The target is a carboxymuconolactone decarboxylase-like domain-containing protein from Mycobacteriaceae. Its binding site is mostly helical, with a hydrophobic stretch bordered by polar and positively charged side chains.

Target sequence: MSRLVGVSDHDAGIAAKIAFFFTKRKLARMAGLATADMLEPLRMYAHIPRLLNAYGRLEQAESKLDVLTARHRALAELKAATTVGCQYCIDLGSQIARELGISDQELLALANYRDASCFSEVDRLILDYAAAISRTPVAVSDELFAALRAHFDAAALVGLTHIITLGNLRARFNIALGIGSSGFSSDRVCALPEGAGPP

Starting binder, a 79-residue minibinder: MTDLEKLAQFVEEVKAAVLSDQGDKDELDDILEEYPDADEALKKILEFFEKHADKFDVESDAYQKMIDAAEDYDRRLAQ

Here is the predicted structure of the unmutated complex.
């Protein structure tokens, strides 16, 4: 499946063992799932323990952001994931979003959000921003940024930008290493990658 | 320092950073006394984390201090 074998619980140093245990519990709670292998990206990072710890600090700082609603965060992360096309990110992110109250209709509509009636004006601005950052080349228009400024202060915009770009980092890392979905939510609705037809 | 002494230092950092209940602190100390082999003691310490998992908030500064301490312990073992 993946191009490398991730560090196992048995072979991991203590920091990684602790991180695997607690992150597994947190992701299961956030996703409303009992799942065996939501840790594949962390098991890859564990080949370089200092990098695993630094990445964990970054994720912790992001999780503490209180400048955005849970809904706005989930939409931004999902749009970043679907625009880059990270199946792992899409599957996990869809389950987390569902636990936060994002409906199946909204998940399915994300790929064609401009035509969907289930997104508010602010939702659409966030989705526009996430798409603009996640496509290559990155092109955020002055008009889009001005529209975002009407709803968000500087701290919220920095936080939103960080959430999207960290999502891009996760997605590119996972795709490059062949980290895919293990089907940990195969009986549930997931968001669709960019370019998928309407639901 | 022996592997057990390094592990004891890690346990002291965990007790200071993340535990507030003296019974929990005593339980970790008891593990170090009961299991003089560092590999066995570590297994029991990880079981302690599982038993008390709800007391650890992975989003807290205290949790991050524990991870930093664990990383330092791993580096000391690698020397």

The structures and all effects on binding are a model's predictions, not measurements. Each mutant is made from, and compared with, the best design so far, called the template.

What does V58A do in the binder's third helix? Predicted affinity falls. Val58 packs against the target's Phe22 and Lys26, whereas alanine only grazes the target's Gln60. The salt bridge from binder Asp54 to target Arg25 also disappears, suggesting that the smaller side chain lets this helix shift.

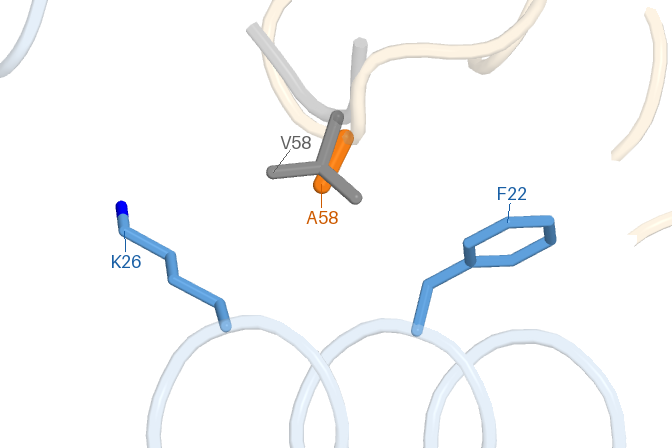
V58A beside target Phe22 and Lys26, with the old side chain gray, the new one orange and target residues blue. Dashes in these pictures mark polar contacts in a single prediction; a bond that most other predictions lack is treated as absent in the text.

How does S60L, in the fourth helix, fare? It is predicted to bind far more weakly. Ser60 makes a backbone hydrogen bond with the target's Gln60. Leucine instead packs against the target's Gln60 and Lys64, while neighboring binder Glu59 loses its bonds to target Lys26 and Lys64. Its bulk may displace the adjoining loop.

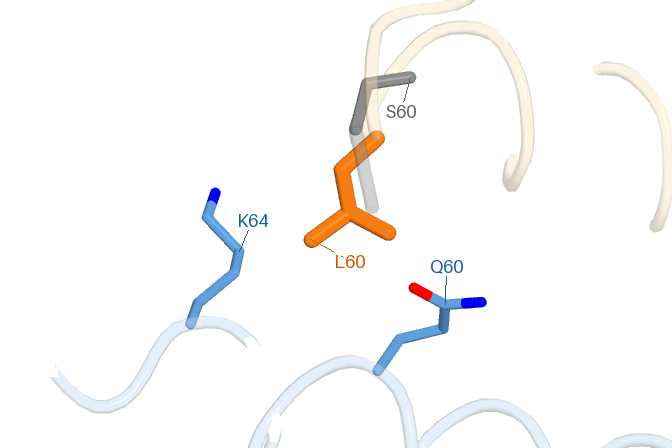
S60L with target Gln60 and Lys64.

What follows from D74L, farther along that helix? Predicted binding is much weaker. Asp74 rests against the target's Gly13 and Ile14 and hydrogen-bonds to the backbone of Ile14 and Ala15. A carboxylate suits the exposed amide groups where a helix begins, and leucine cannot replace it chemically. The mutant has no reliable pose to inspect.

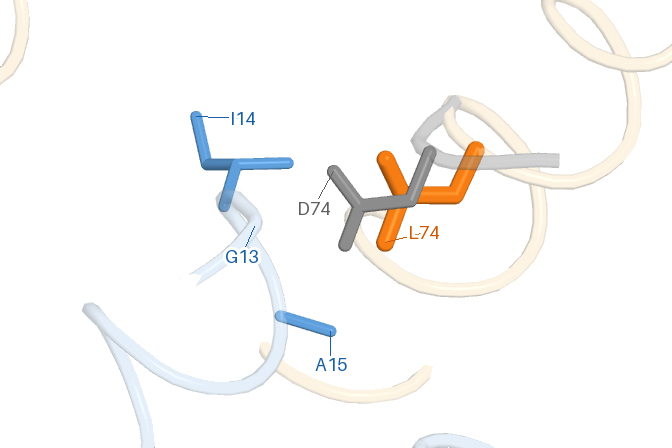
D74L near target Gly13, Ile14 and Ala15.

What if A53M and S60V are combined? Predicted affinity falls sharply. In the template, binder Ala53 lies against the target's Phe21 and Arg25, and binder Ser60 bonds to the target's Gln60. Larger side chains could crowd either spot, but the complex is too uncertain to show this, and neither change can be blamed individually.

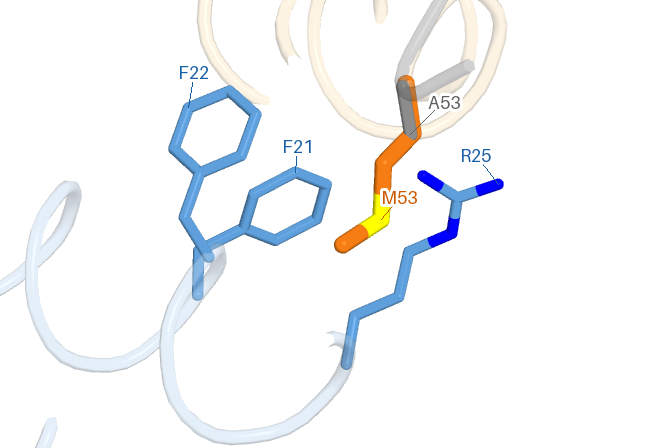
A53M with target Phe21, Phe22 and Arg25.

What is the effect of E59D, in the loop between those helices? It is predicted to improve binding. Like glutamate, aspartate forms a salt bridge with the target's Lys26 and a backbone hydrogen bond with its Lys64, but it exchanges the bond to target Gln60 for one to Ser63. The shorter acid may fit this polar junction better. E59D joins the template.

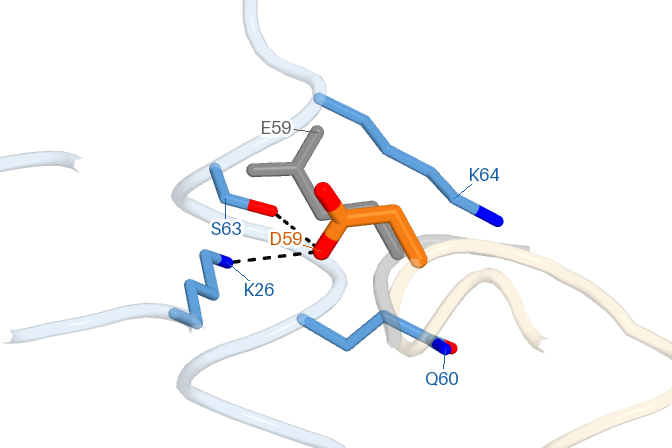
E59D among target Lys26, Gln60, Ser63 and Lys64.

What about lengthening an acid, with D74E? Predicted affinity is essentially unchanged. Glutamate retains the packing on the target's Gly13 and Ile14 and the hydrogen bonds to the backbone of Ile14 and Ala15. The carboxylate seems to matter more than its exact reach. The template keeps Asp74.

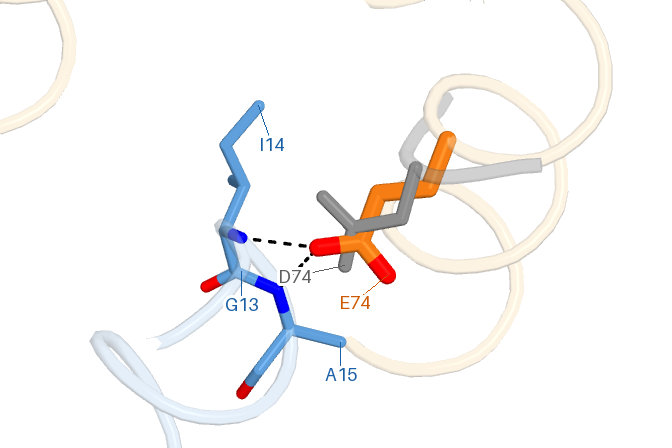
D74E alongside target Gly13, Ile14 and Ala15.

How do F56Y and D74Y perform together? The mutant ranks far worse and cannot be placed confidently on the target. One change adds a hydroxyl to the binder ring that packs on target Phe22; the other removes the carboxylate facing the backbone of target Ile14 and Ala15. The latter fits the D74L result, though F56Y may also contribute.

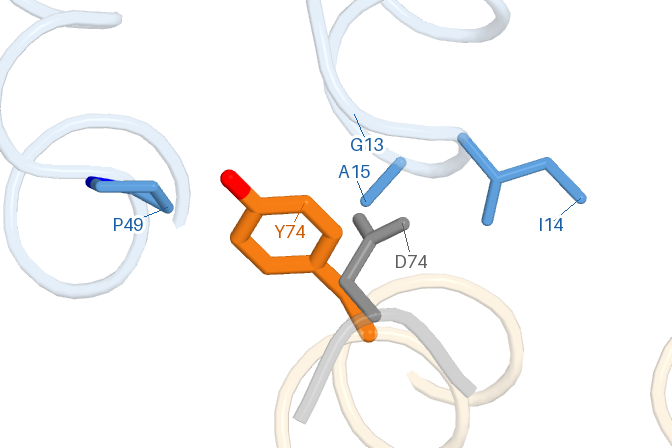
D74Y near target Gly13, Ile14, Ala15 and Pro49.

What happens when D59Y accompanies D74L? The pair is predicted to impair binding severely, and no dependable pose emerges. The binder gives up both the acid paired with target Lys26 and the acid bonded to the backbone of target Ile14 and Ala15. D74L alone was very costly earlier, so this says little about Tyr59.

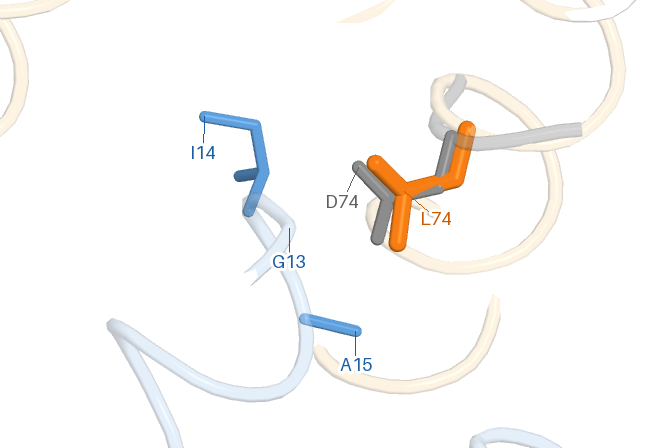
D74L, laid onto the template's pose, with target Gly13, Ile14 and Ala15.

And when D59Y is paired with V58I? Predicted binding is weaker. Ile58 packs on the target's Phe22 and Lys26 as valine does, while the backbone hydrogen bond to target Gln60 passes to binder Tyr59. Tyrosine leans on the target's Lys26 and Ser63, replacing aspartate's salt bridge and hydrogen bond. Losing these is a plausible cause, but the changes are not separated.

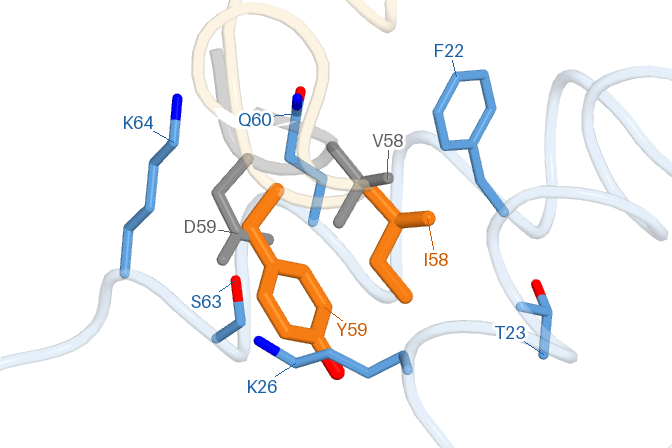
V58I and D59Y with target Phe22, Lys26, Gln60, Ser63 and Lys64.

What does Q64F bring to the fourth helix? Predicted affinity stays about level. In this template, binder Gln64 packs on the target's Gln60; phenylalanine also covers the target's Gly56 and Arg57. A flat ring can settle over a glycine, but the broader contact yields no clear gain, and the change is not kept.

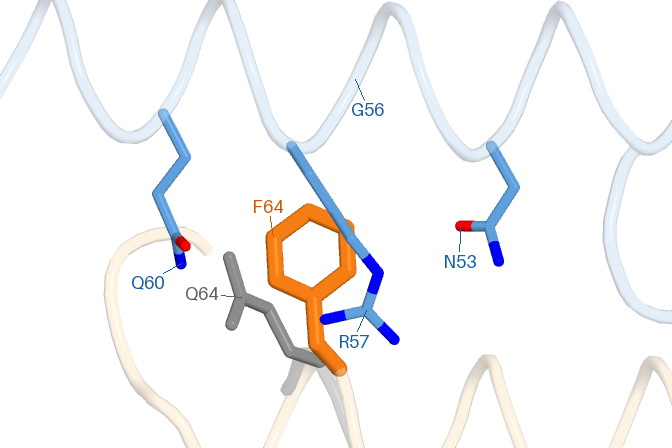
Q64F facing target Asn53, Gly56, Arg57 and Gln60.

How does V58A behave with Asp59 beside it? This time the mutant is predicted to bind more tightly. Alanine preserves valine's packing on the target's Phe22 and Lys26 and its backbone hydrogen bond to Gln60. Binder Asp57 gains a salt bridge with target Arg29, and binder Met66 reaches target Ile18. Only E59D distinguishes this mutant from the earlier V58A, so the preferred size at position 58 apparently depends on its neighbor. V58A is carried forward.

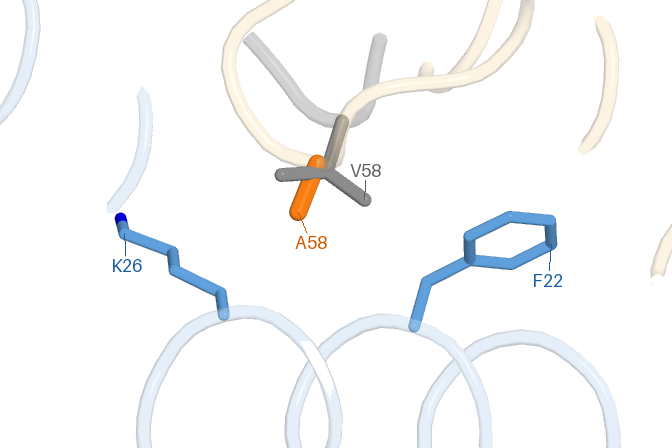
V58A in the Asp59 template, with target Phe22 and Lys26.

What comes of E50S in the third helix? Predicted affinity falls steeply. Serine still touches the target's Phe21, as glutamate does, but binder Ala53 loses that ring, Leu46 loses target Ile14, and Asp54 loses its salt bridge to target Arg25. Glutamate's longer side chain, and its greater tendency to form helices, may keep this segment seated.

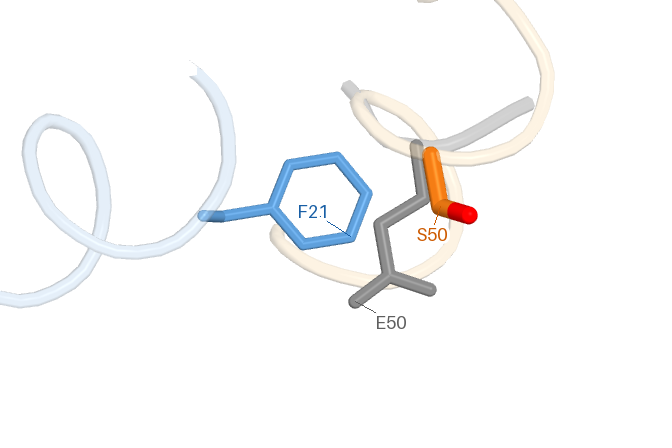
E50S next to target Phe21.

How does E34R, in the second helix, compare? It ranks worse. Neither side chain makes a lasting contact with the target, so the contacts do not explain the result. The charge reversal might disturb the binder's fold or be unfavorable near a positively charged site.

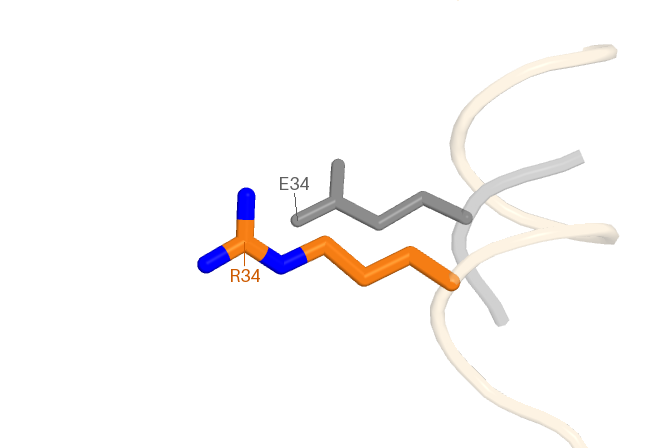
E34R, with no target residue close enough to be drawn.

What results from Y73H, near the binder's C-terminus? Predicted binding is about the same. Tyrosine packs on the target's Ile14, which histidine only brushes. Binder Leu42 and Leu46 also lose Ile14, and Phe49 loses target Ile18, but binder Phe10 reaches Ile18 and Asp39 bonds to the target's His10 and Lys17. These shifts may cancel out. Tyr73 stays.

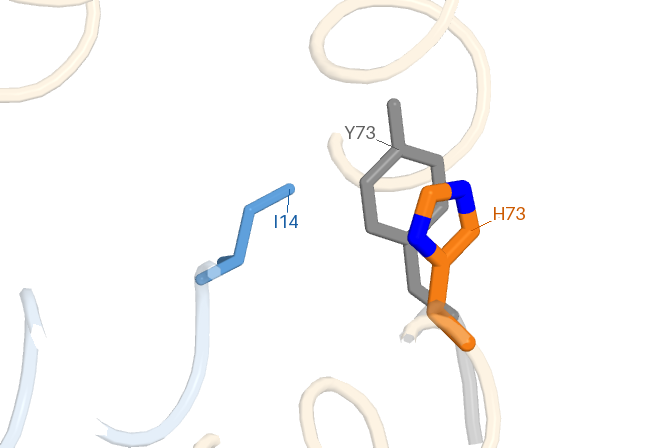
Y73H beside target Ile14.

What do Q64F and Y73L do together? Predicted affinity rises, and both enter the template. Binder Gln64 here touches target Arg57, while phenylalanine spans the target's Gly56, Arg57 and Gln60. Leu73 maintains tyrosine's hydrophobic contact with target Ile14. Elsewhere, binder Asp57 gains a salt bridge to target Arg25, and Ala58 leaves target Phe22 and Lys26. Q64F alone was neutral in an earlier template and Y73L is untested alone, so the credit belongs to the pair.

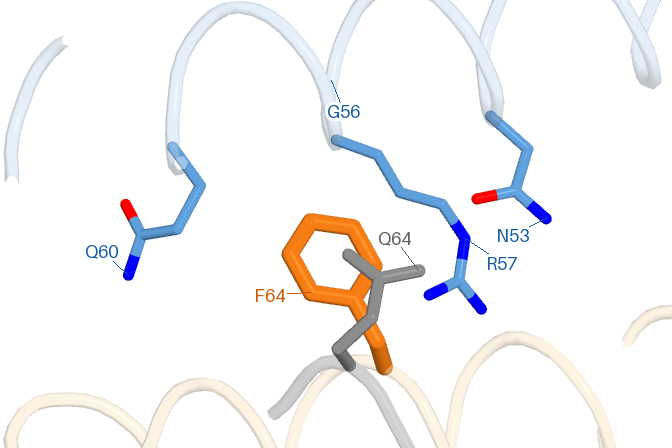
Q64F with target Asn53, Gly56, Arg57 and Gln60.

What does an added hydroxyl, F49Y, do in the third helix? It is predicted to impair binding greatly. Phe49 packs on the target's Ile18, but tyrosine holds no stable target contact, and binder Glu50 and Ala53 both lose target Phe21. The polar group probably fits poorly in this hydrophobic setting, shifting the helix.

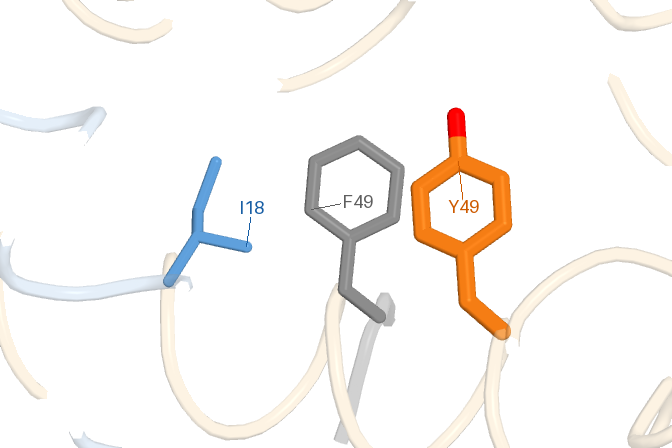
F49Y near target Ile18.

And a hydroxyl one turn along, A53S? This mutant is predicted to bind much more weakly. Alanine nestles against the target's Phe21, Phe22 and Arg25. Serine hydrogen-bonds to Arg25 but leaves both rings, and binder Asp57 loses its salt bridges to target Arg25 and Arg29. The new bond apparently cannot repay those losses.

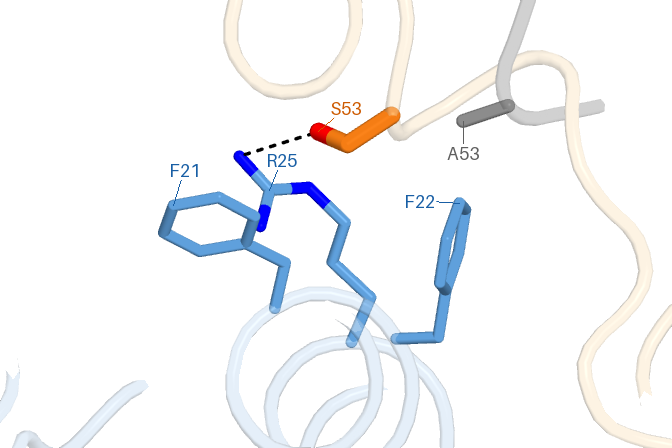
A53S with target Phe21, Phe22 and Arg25.

The best design overall carries E59D, V58A, Q64F and Y73L. It ranks far better than the starting binder, and its interface is predicted with confidence.

Final sequence: MTDLEKLAQFVEEVKAAVLSDQGDKDELDDILEEYPDADEALKKILEFFEKHADKFDADSDAYFKMIDAAEDLDRRLAQ

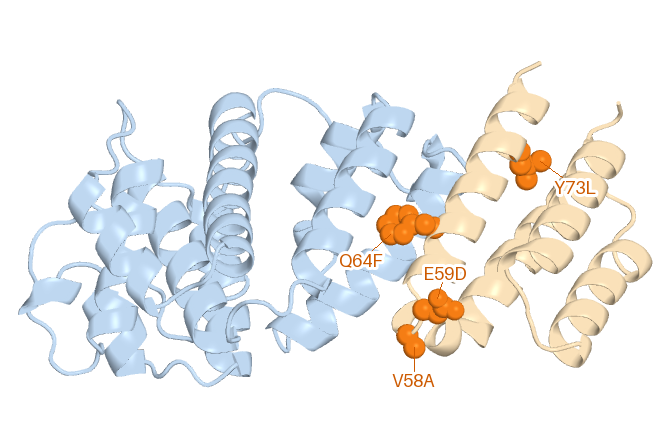
The final complex, with the target pale blue, the binder pale orange and side chains that differ from the start as orange spheres.

For this target, the predictions favor nonpolar packing along its Ile14, Ala15, Ile18, Ala19, Phe21 and Phe22. The binder's third helix supplies Leu42, Leu46, Phe49, Ala53 and Phe56, supported by the long side chain of Glu50. Its fourth supplies Tyr63, Met66, Ile67, Ala70 and Leu73, with Phe64 lying over the target's Gly56 and Arg57. Many of these positions are never varied, so their roles rest on modelled contacts.

Around that core, the predictions favor acids. Binder position 74 takes aspartate or glutamate against the backbone of target Ile14 and Ala15. Binder Asp54 and Asp57 meet target Arg25, with Asp57 also reaching Arg29; binder Asp68 pairs with target Arg57 and, like Glu71, hydrogen-bonds to target Asn53. Aspartate is preferred at binder position 59, and alanine at 58 once Asp59 is present, although neither keeps a steady contact in the final model.

On the binder, the predictions argue against adding hydroxyls at 49 or 53, shortening Glu50 to serine, replacing Ser60 with a larger hydrophobic residue, removing the acid at 74, or reversing the charge at 34.